The target is a ferritin-like domain-containing protein from Chloroflexota.

Target sequence: MDVQTIRDLFLHDLGDIYDAERKIAKMLPILASEVIDNPSREALQEHERETLQQIANLERCFQILNARMPNTTCPVADALQKEHDNFLKEGPPQVLLTLFNLGAAAKTEHYEIACYRGLVAKAKLMGEEECYRLLEENLRQEEEMAQRVERLEQQFGQQHIPHAQQADR

Starting minibinder sequence: NKSKLSDDELADLWKDFRSKMDKAQNEYYKDVKKVIKENGDDYEAIIELYKKLQAKKDKIAKDFNKKIAQ

Every structure and binding effect described here is a computed prediction, not a measurement.

What happens when the starting binder, our first template, takes M21H and Y43L?

Prediction: Computed binding goes down sharply. In the template, Met21 on the first helix grazes target Glu59, while Tyr43 on the second rests on target Ser33 and hydrogen-bonds to Gln45. Leucine cannot make that bond, but the mutant has no reliable placement, so either change could be responsible.

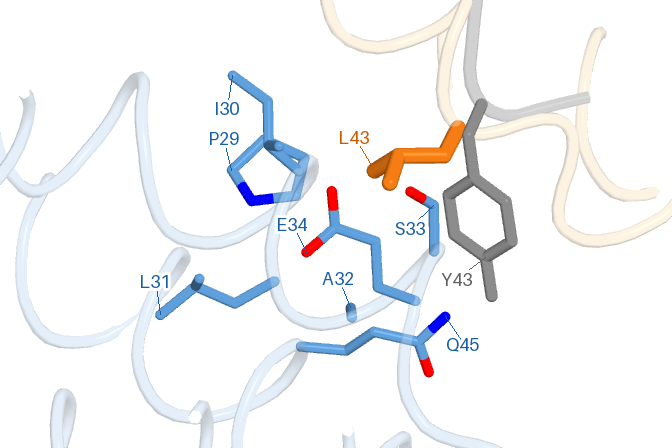
Y43L overlaid on the template near target Ser33 and Gln45, with the old side chain gray, the new one orange and target residues blue. Each close-up shows one of several predicted models, with close polar atoms joined by dashes; the discussion ignores those that don't recur across predictions.

How do F17L and Y29V fare on the first helix?

Prediction: A large predicted loss. The template's Phe17 lies against target Met69, and its Tyr29 against target Leu52. Smaller side chains may cover these hydrophobic spots less well, though the mutant's position is too uncertain to tell.

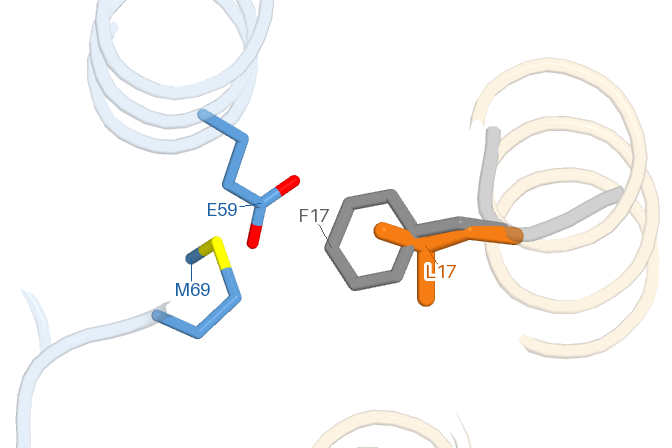
F17L overlaid on the template beside target Glu59 and Met69.

What about W14S with Y50W?

Prediction: The pair is predicted to be very damaging, leaving no dependable binding mode. Binder Trp14 covers target Phe62, Gln63, Asn66 and Met69, a surface serine is probably too small to fill. Tryptophan at 50 also lacks the hydroxyl of Tyr50, which bonds to the backbone of target Arg22.

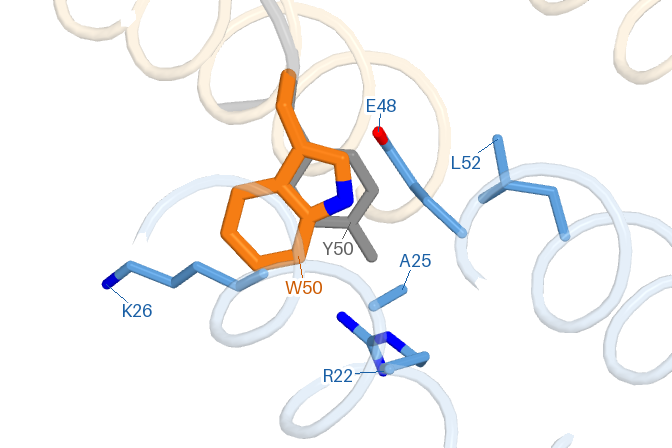
Y50W overlaid on the template near target Arg22, Ala25 and Lys26.

What do K33Y and I68Y do?

Prediction: The modelled interface improves, and this mutant becomes the template. Binder position 33 makes no lasting contact either way. Near the end of the second helix, Ile68 touches only target Arg68, whereas Tyr68 also meets Ala67 and hydrogen-bonds to the Asn66 backbone, plausibly gripping this target loop better.

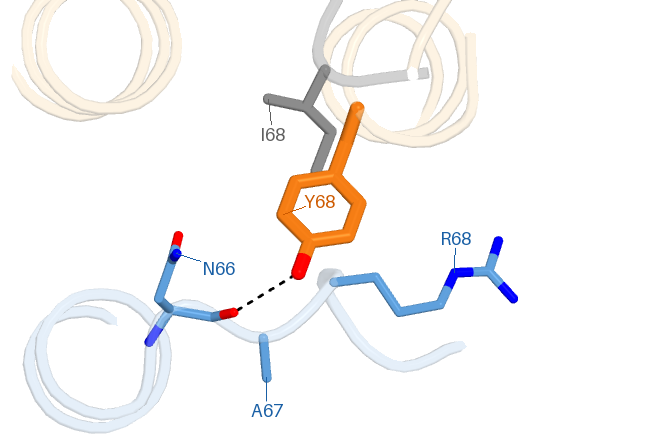
I68Y beside target Asn66, Ala67 and Arg68.

Suppose we combine Y29E, I47Q and Y68Q?

Prediction: Affinity is expected to fall steeply, and the mutant cannot be placed with confidence. Polar side chains replace binder Tyr29 on target Leu52, Ile47 on target Pro29 and Ile30, and Tyr68 on the loop. Lost nonpolar packing is a reasonable guess.

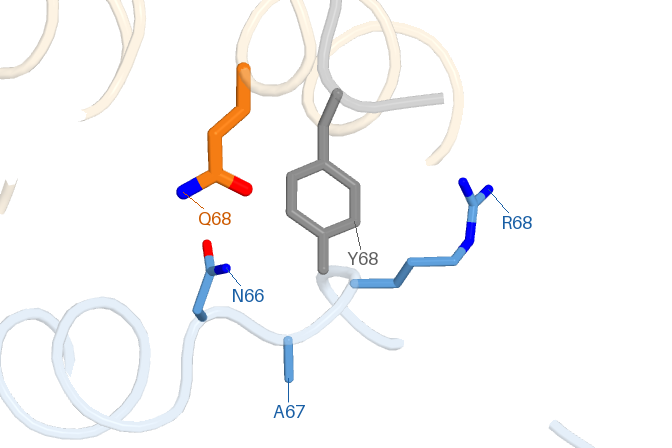
Y68Q beside target Asn66, Ala67 and Arg68.

What does W14Y do alone?

Prediction: Computed binding drops a long way. Binder Tyr14 keeps target Gln63 and bonds to the Ala67 backbone, but gives up tryptophan's contacts with Phe62, Asn66 and Met69. In this setting, the smaller ring seems to leave the patch underfilled.

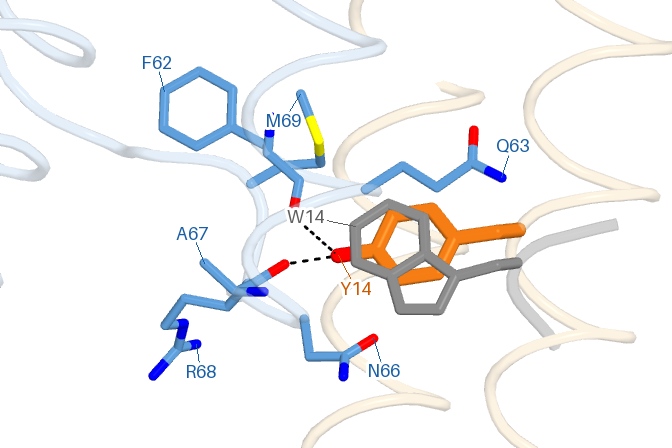
W14Y among target Phe62, Gln63, Asn66, Ala67 and Met69.

And R18M, one helical turn along?

Prediction: This change is predicted to be advantageous, and it is carried forward. Binder Arg18 sits close to target Arg60, positive against positive. Neutral methionine packs against target Gln63 instead, probably relieving that repulsion.

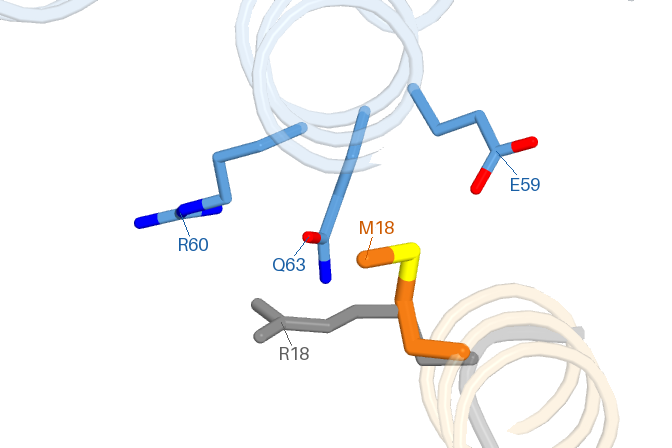
R18M near target Glu59, Arg60 and Gln63.

What follows from restoring isoleucine with Y68I?

Prediction: The modelled interface deteriorates badly. Binder Ile68 touches target Arg68 and makes a backbone hydrogen bond to it, but loses Asn66 and Ala67. As the only change, it suggests that tyrosine's longer reach matters in this template.

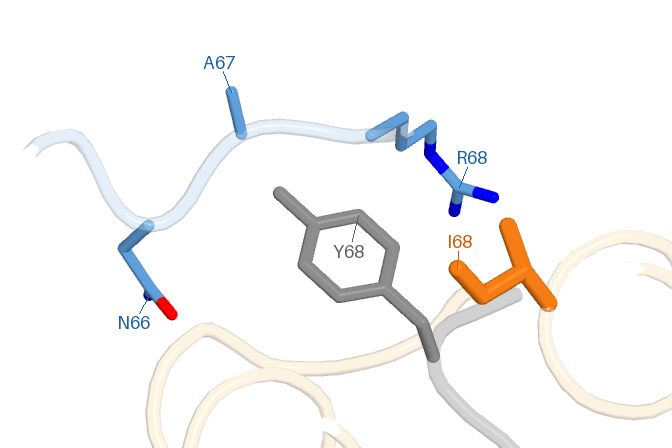
Y68I beside target Asn66, Ala67 and Arg68.

How does W14Y behave alongside I36F and A61I?

Prediction: A predicted gain, and all three enter the template. Binder Tyr14 now covers target Phe62, Gln63, Asn66 and Met69, as tryptophan did, and bonds to the Phe62 and Ala67 backbones. Binder Phe36 brushes target Gln45, which Ile36 did not, and Ile61 meets target Tyr18 where Ala61 met Met69. Since W14Y alone was a predicted loss, its effect appears to depend on the other residues present.

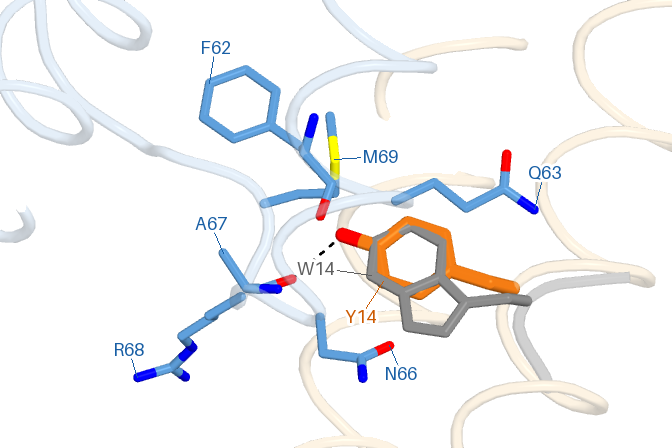
W14Y among target Phe62, Gln63, Asn66, Ala67 and Met69.

What if the second helix takes N65D and Y68R?

Prediction: These are expected to reduce affinity greatly, and no trustworthy complex emerges. Binder Asn65 bonds to the backbone of target Met69, and Tyr68 to that of Asn66 and Arg68. Aspartate loses asparagine's side-chain donor, while the new arginine could repel target Arg68.

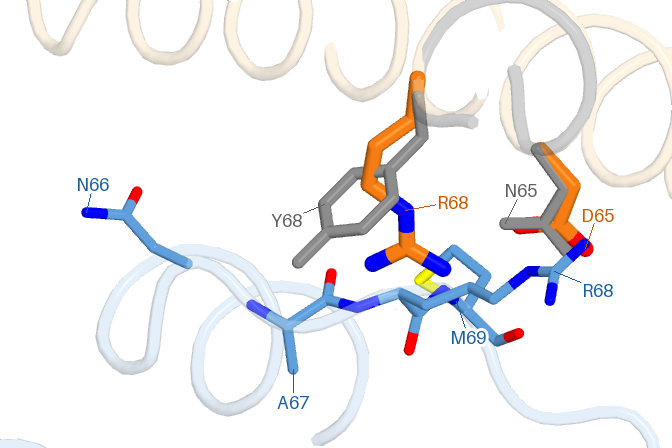
N65D and Y68R overlaid on the template along target Asn66 to Met69.

Where do D41H, K57E and K62D take us?

Prediction: Computed binding goes up, giving a new template. Binder Lys57 only skimmed the target, but Glu57 forms salt bridges with target Arg22 and Lys26, a good charge match. In the binder's loop, His41 bonds to target Glu34 where Asp41 had no steady partner; position 62 stays out of contact. The whole binder also shifts, its Tyr28 moving from target Glu48 and Leu52 to Lys26, so no single change can claim the credit.

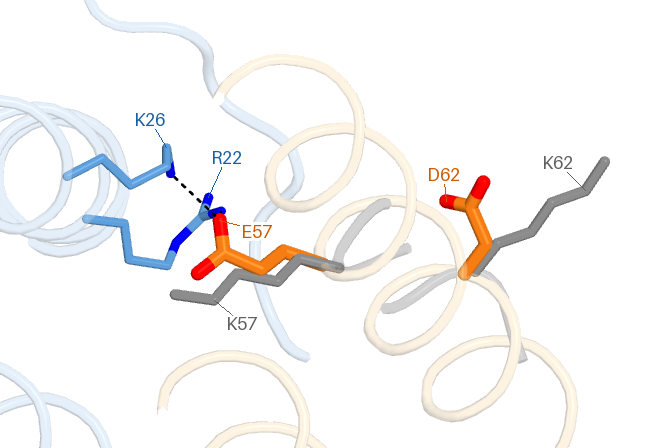
K57E and K62D with target Arg22 and Lys26, the old binder overlaid on the new pose.

What comes of F17N, Y50T and I61V?

Prediction: They are predicted to be tolerated, and the template stays. Binder Asn17 loosens phenylalanine's hold on target Glu59 and Met69, and Thr50 keeps only Lys26 of tyrosine's broad target patch. Firmer contact from binder Val61 to target Met69, with new packing elsewhere, may compensate.

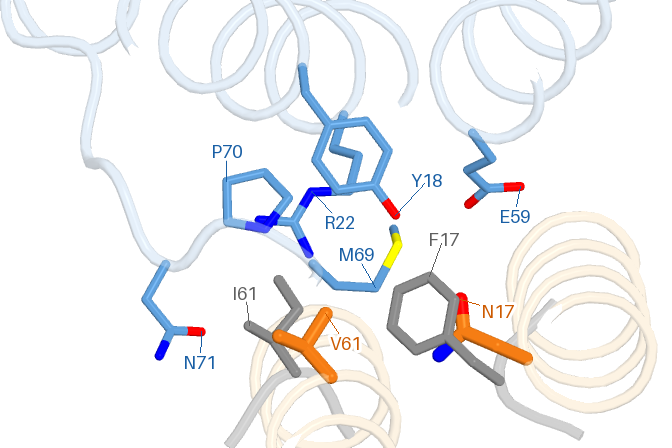
I61V and F17N near target Tyr18, Glu59 and Met69.

How about Y43N, L53D and I61W?

Prediction: A heavy predicted loss. Binder Asn43 bonds to target Asp85 and keeps Leu88, but loses tyrosine's contacts with Ile30 and His84. Binder Asp53 adds a salt bridge to target Lys26 as Glu57 loses its own, perhaps merely a trade. The bulkier Trp61 settles on target Tyr18 and Met69, so added contacts alone guarantee nothing.

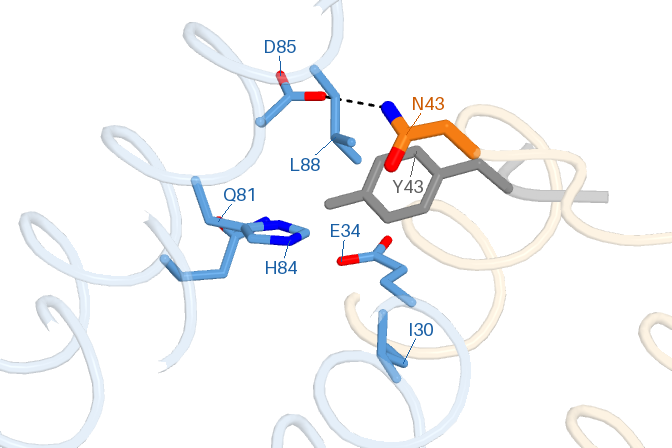
Y43N near target Ile30, His84, Asp85 and Leu88.

What is the effect of H41K in the binder's loop?

Prediction: Computed binding holds about level, so histidine stays. Lysine loses the hydrogen bond to target Glu34 despite its complementary charge. Binder Tyr43 takes over that partner, which may offset the loss.

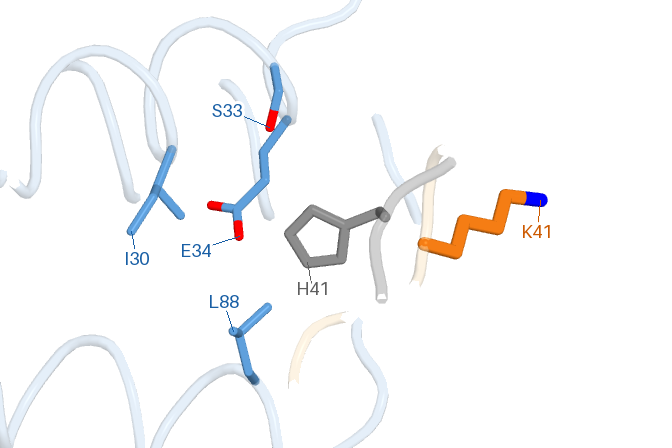
H41K near target Ser33 and Glu34.

And Q54S, midway along the second helix?

Prediction: The modelled interface is about as good as before, and the change is not kept. Binder Gln54 hydrogen-bonds to target Asp19 and Lys26, while serine scarcely reaches Lys26. Those bonds seem dispensable, perhaps because binder Tyr50 gains one to target Gln81.

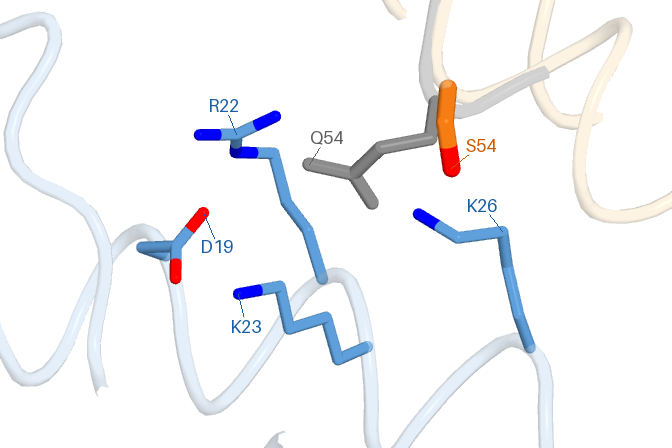
Q54S near target Asp19, Lys23 and Lys26.

What happens with Q25L, H41N and Y68L?

Prediction: Little change in expected affinity, and the template stands. Binder Asn41 lets go of target Glu34, and Leu68 retains only target Arg68, without tyrosine's hydrogen bonds. Binder Leu25, however, sits on target Ala25 and Leu52, where glutamine made only glancing contact. That packing may compensate; in any case, Tyr68 is not essential in every setting.

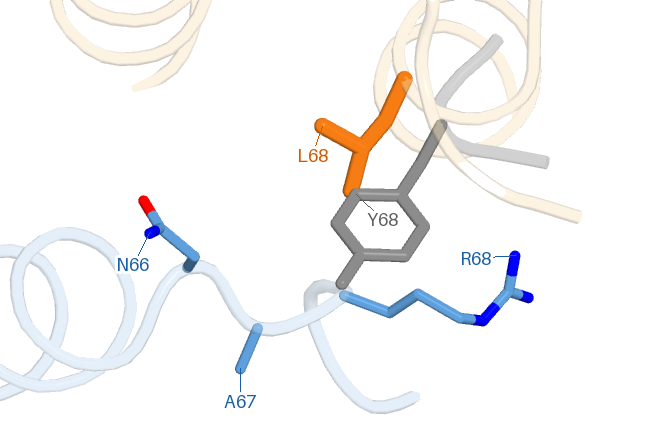
Y68L beside target Asn66, Ala67 and Arg68.

What if Y33K brings back the original lysine?

Prediction: The change is predicted to be neutral, and tyrosine remains. Binder Tyr33 by now rests on target Pro29 and bonds to Glu48, while lysine has no steady partner. The contacts do not explain why this costs so little.

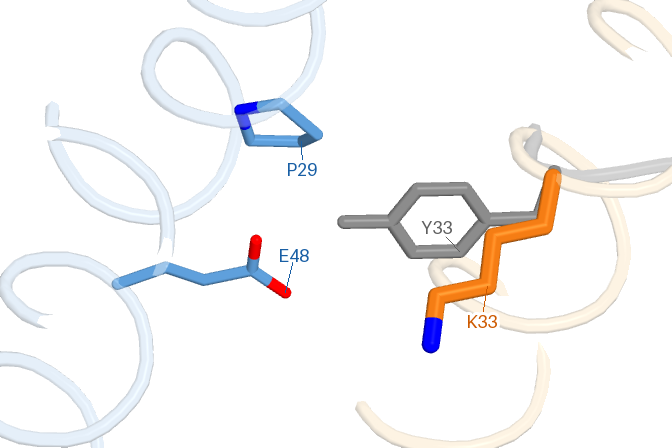
Y33K near target Pro29 and Glu48.

How do Y29G and A69D fare together?

Prediction: They are expected to enhance affinity, and both are kept. Binder Asp69 forms a salt bridge with target Arg68, where alanine had no steady contact. Gly29 gives up tyrosine's packing on target Pro29, Glu48 and Leu52 and its bond to the Ala25 backbone, but binder Gln25 now packs against target Leu52 and Ile55. Either the charge pair or the repacking could explain the gain.

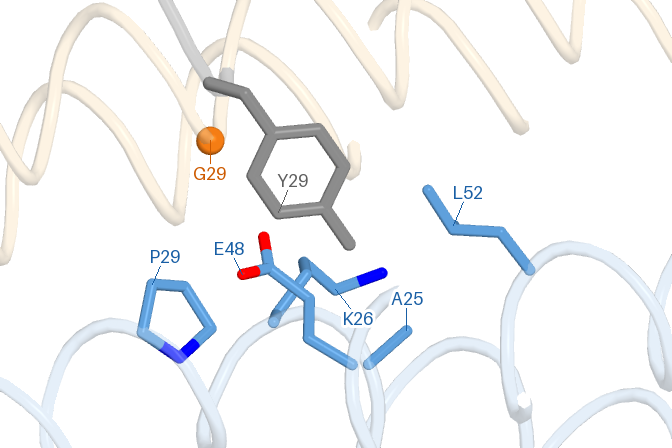
Y29G near target Ala25, Pro29, Glu48 and Leu52.

This mutant is the best design overall, with a confidently modelled interface and far better computed binding than the starting binder.

Final sequence: NKSKLSDDELADLYKDFMSKMDKAQNEYGKDVYKVFKENGHDYEAIIELYKKLQAKEDKIIDDFNKKYDQ

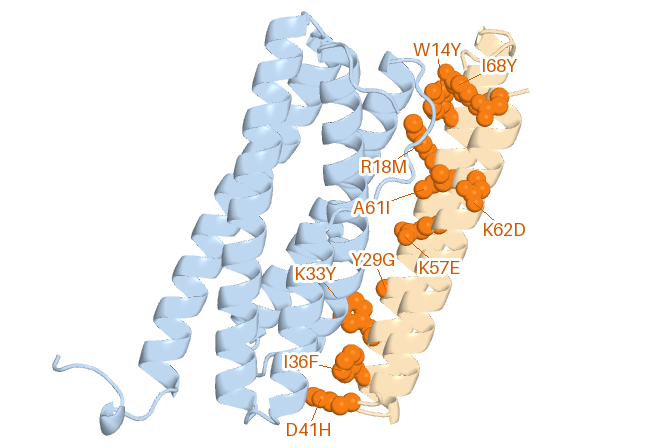
The final complex, with the target pale blue, the binder pale orange and side chains that differ from the start as orange spheres.

So what does this target want from a binder? Around target Phe62 to Met69, the predictions favor aromatic side chains at binder positions 14 and 68 that both pack and hydrogen-bond to the backbone. Binder Asn65 adds another backbone bond, while Phe17, Ile61 and Phe64 cover target Met69. Toward the other end, binder Val32, Phe36 and Ile46 give nonpolar cover to target Ile30, and Tyr43 spans target Glu34 and Leu88.

The predictions also favor respecting the target's positive charges: neutral methionine at binder 18 near target Arg60 and, though only tested alongside other changes, acids at 57 facing Arg22 and Lys26 and at 69 facing Arg68. Binder positions 33, 41 and 54 are forgiving. They argue against placing arginine beside a target arginine, or shrinking 14 or 68 without changes elsewhere, and both mutants that replace Tyr43 bring large predicted losses. Each preference depends on its setting, as the opposite outcomes with W14Y show.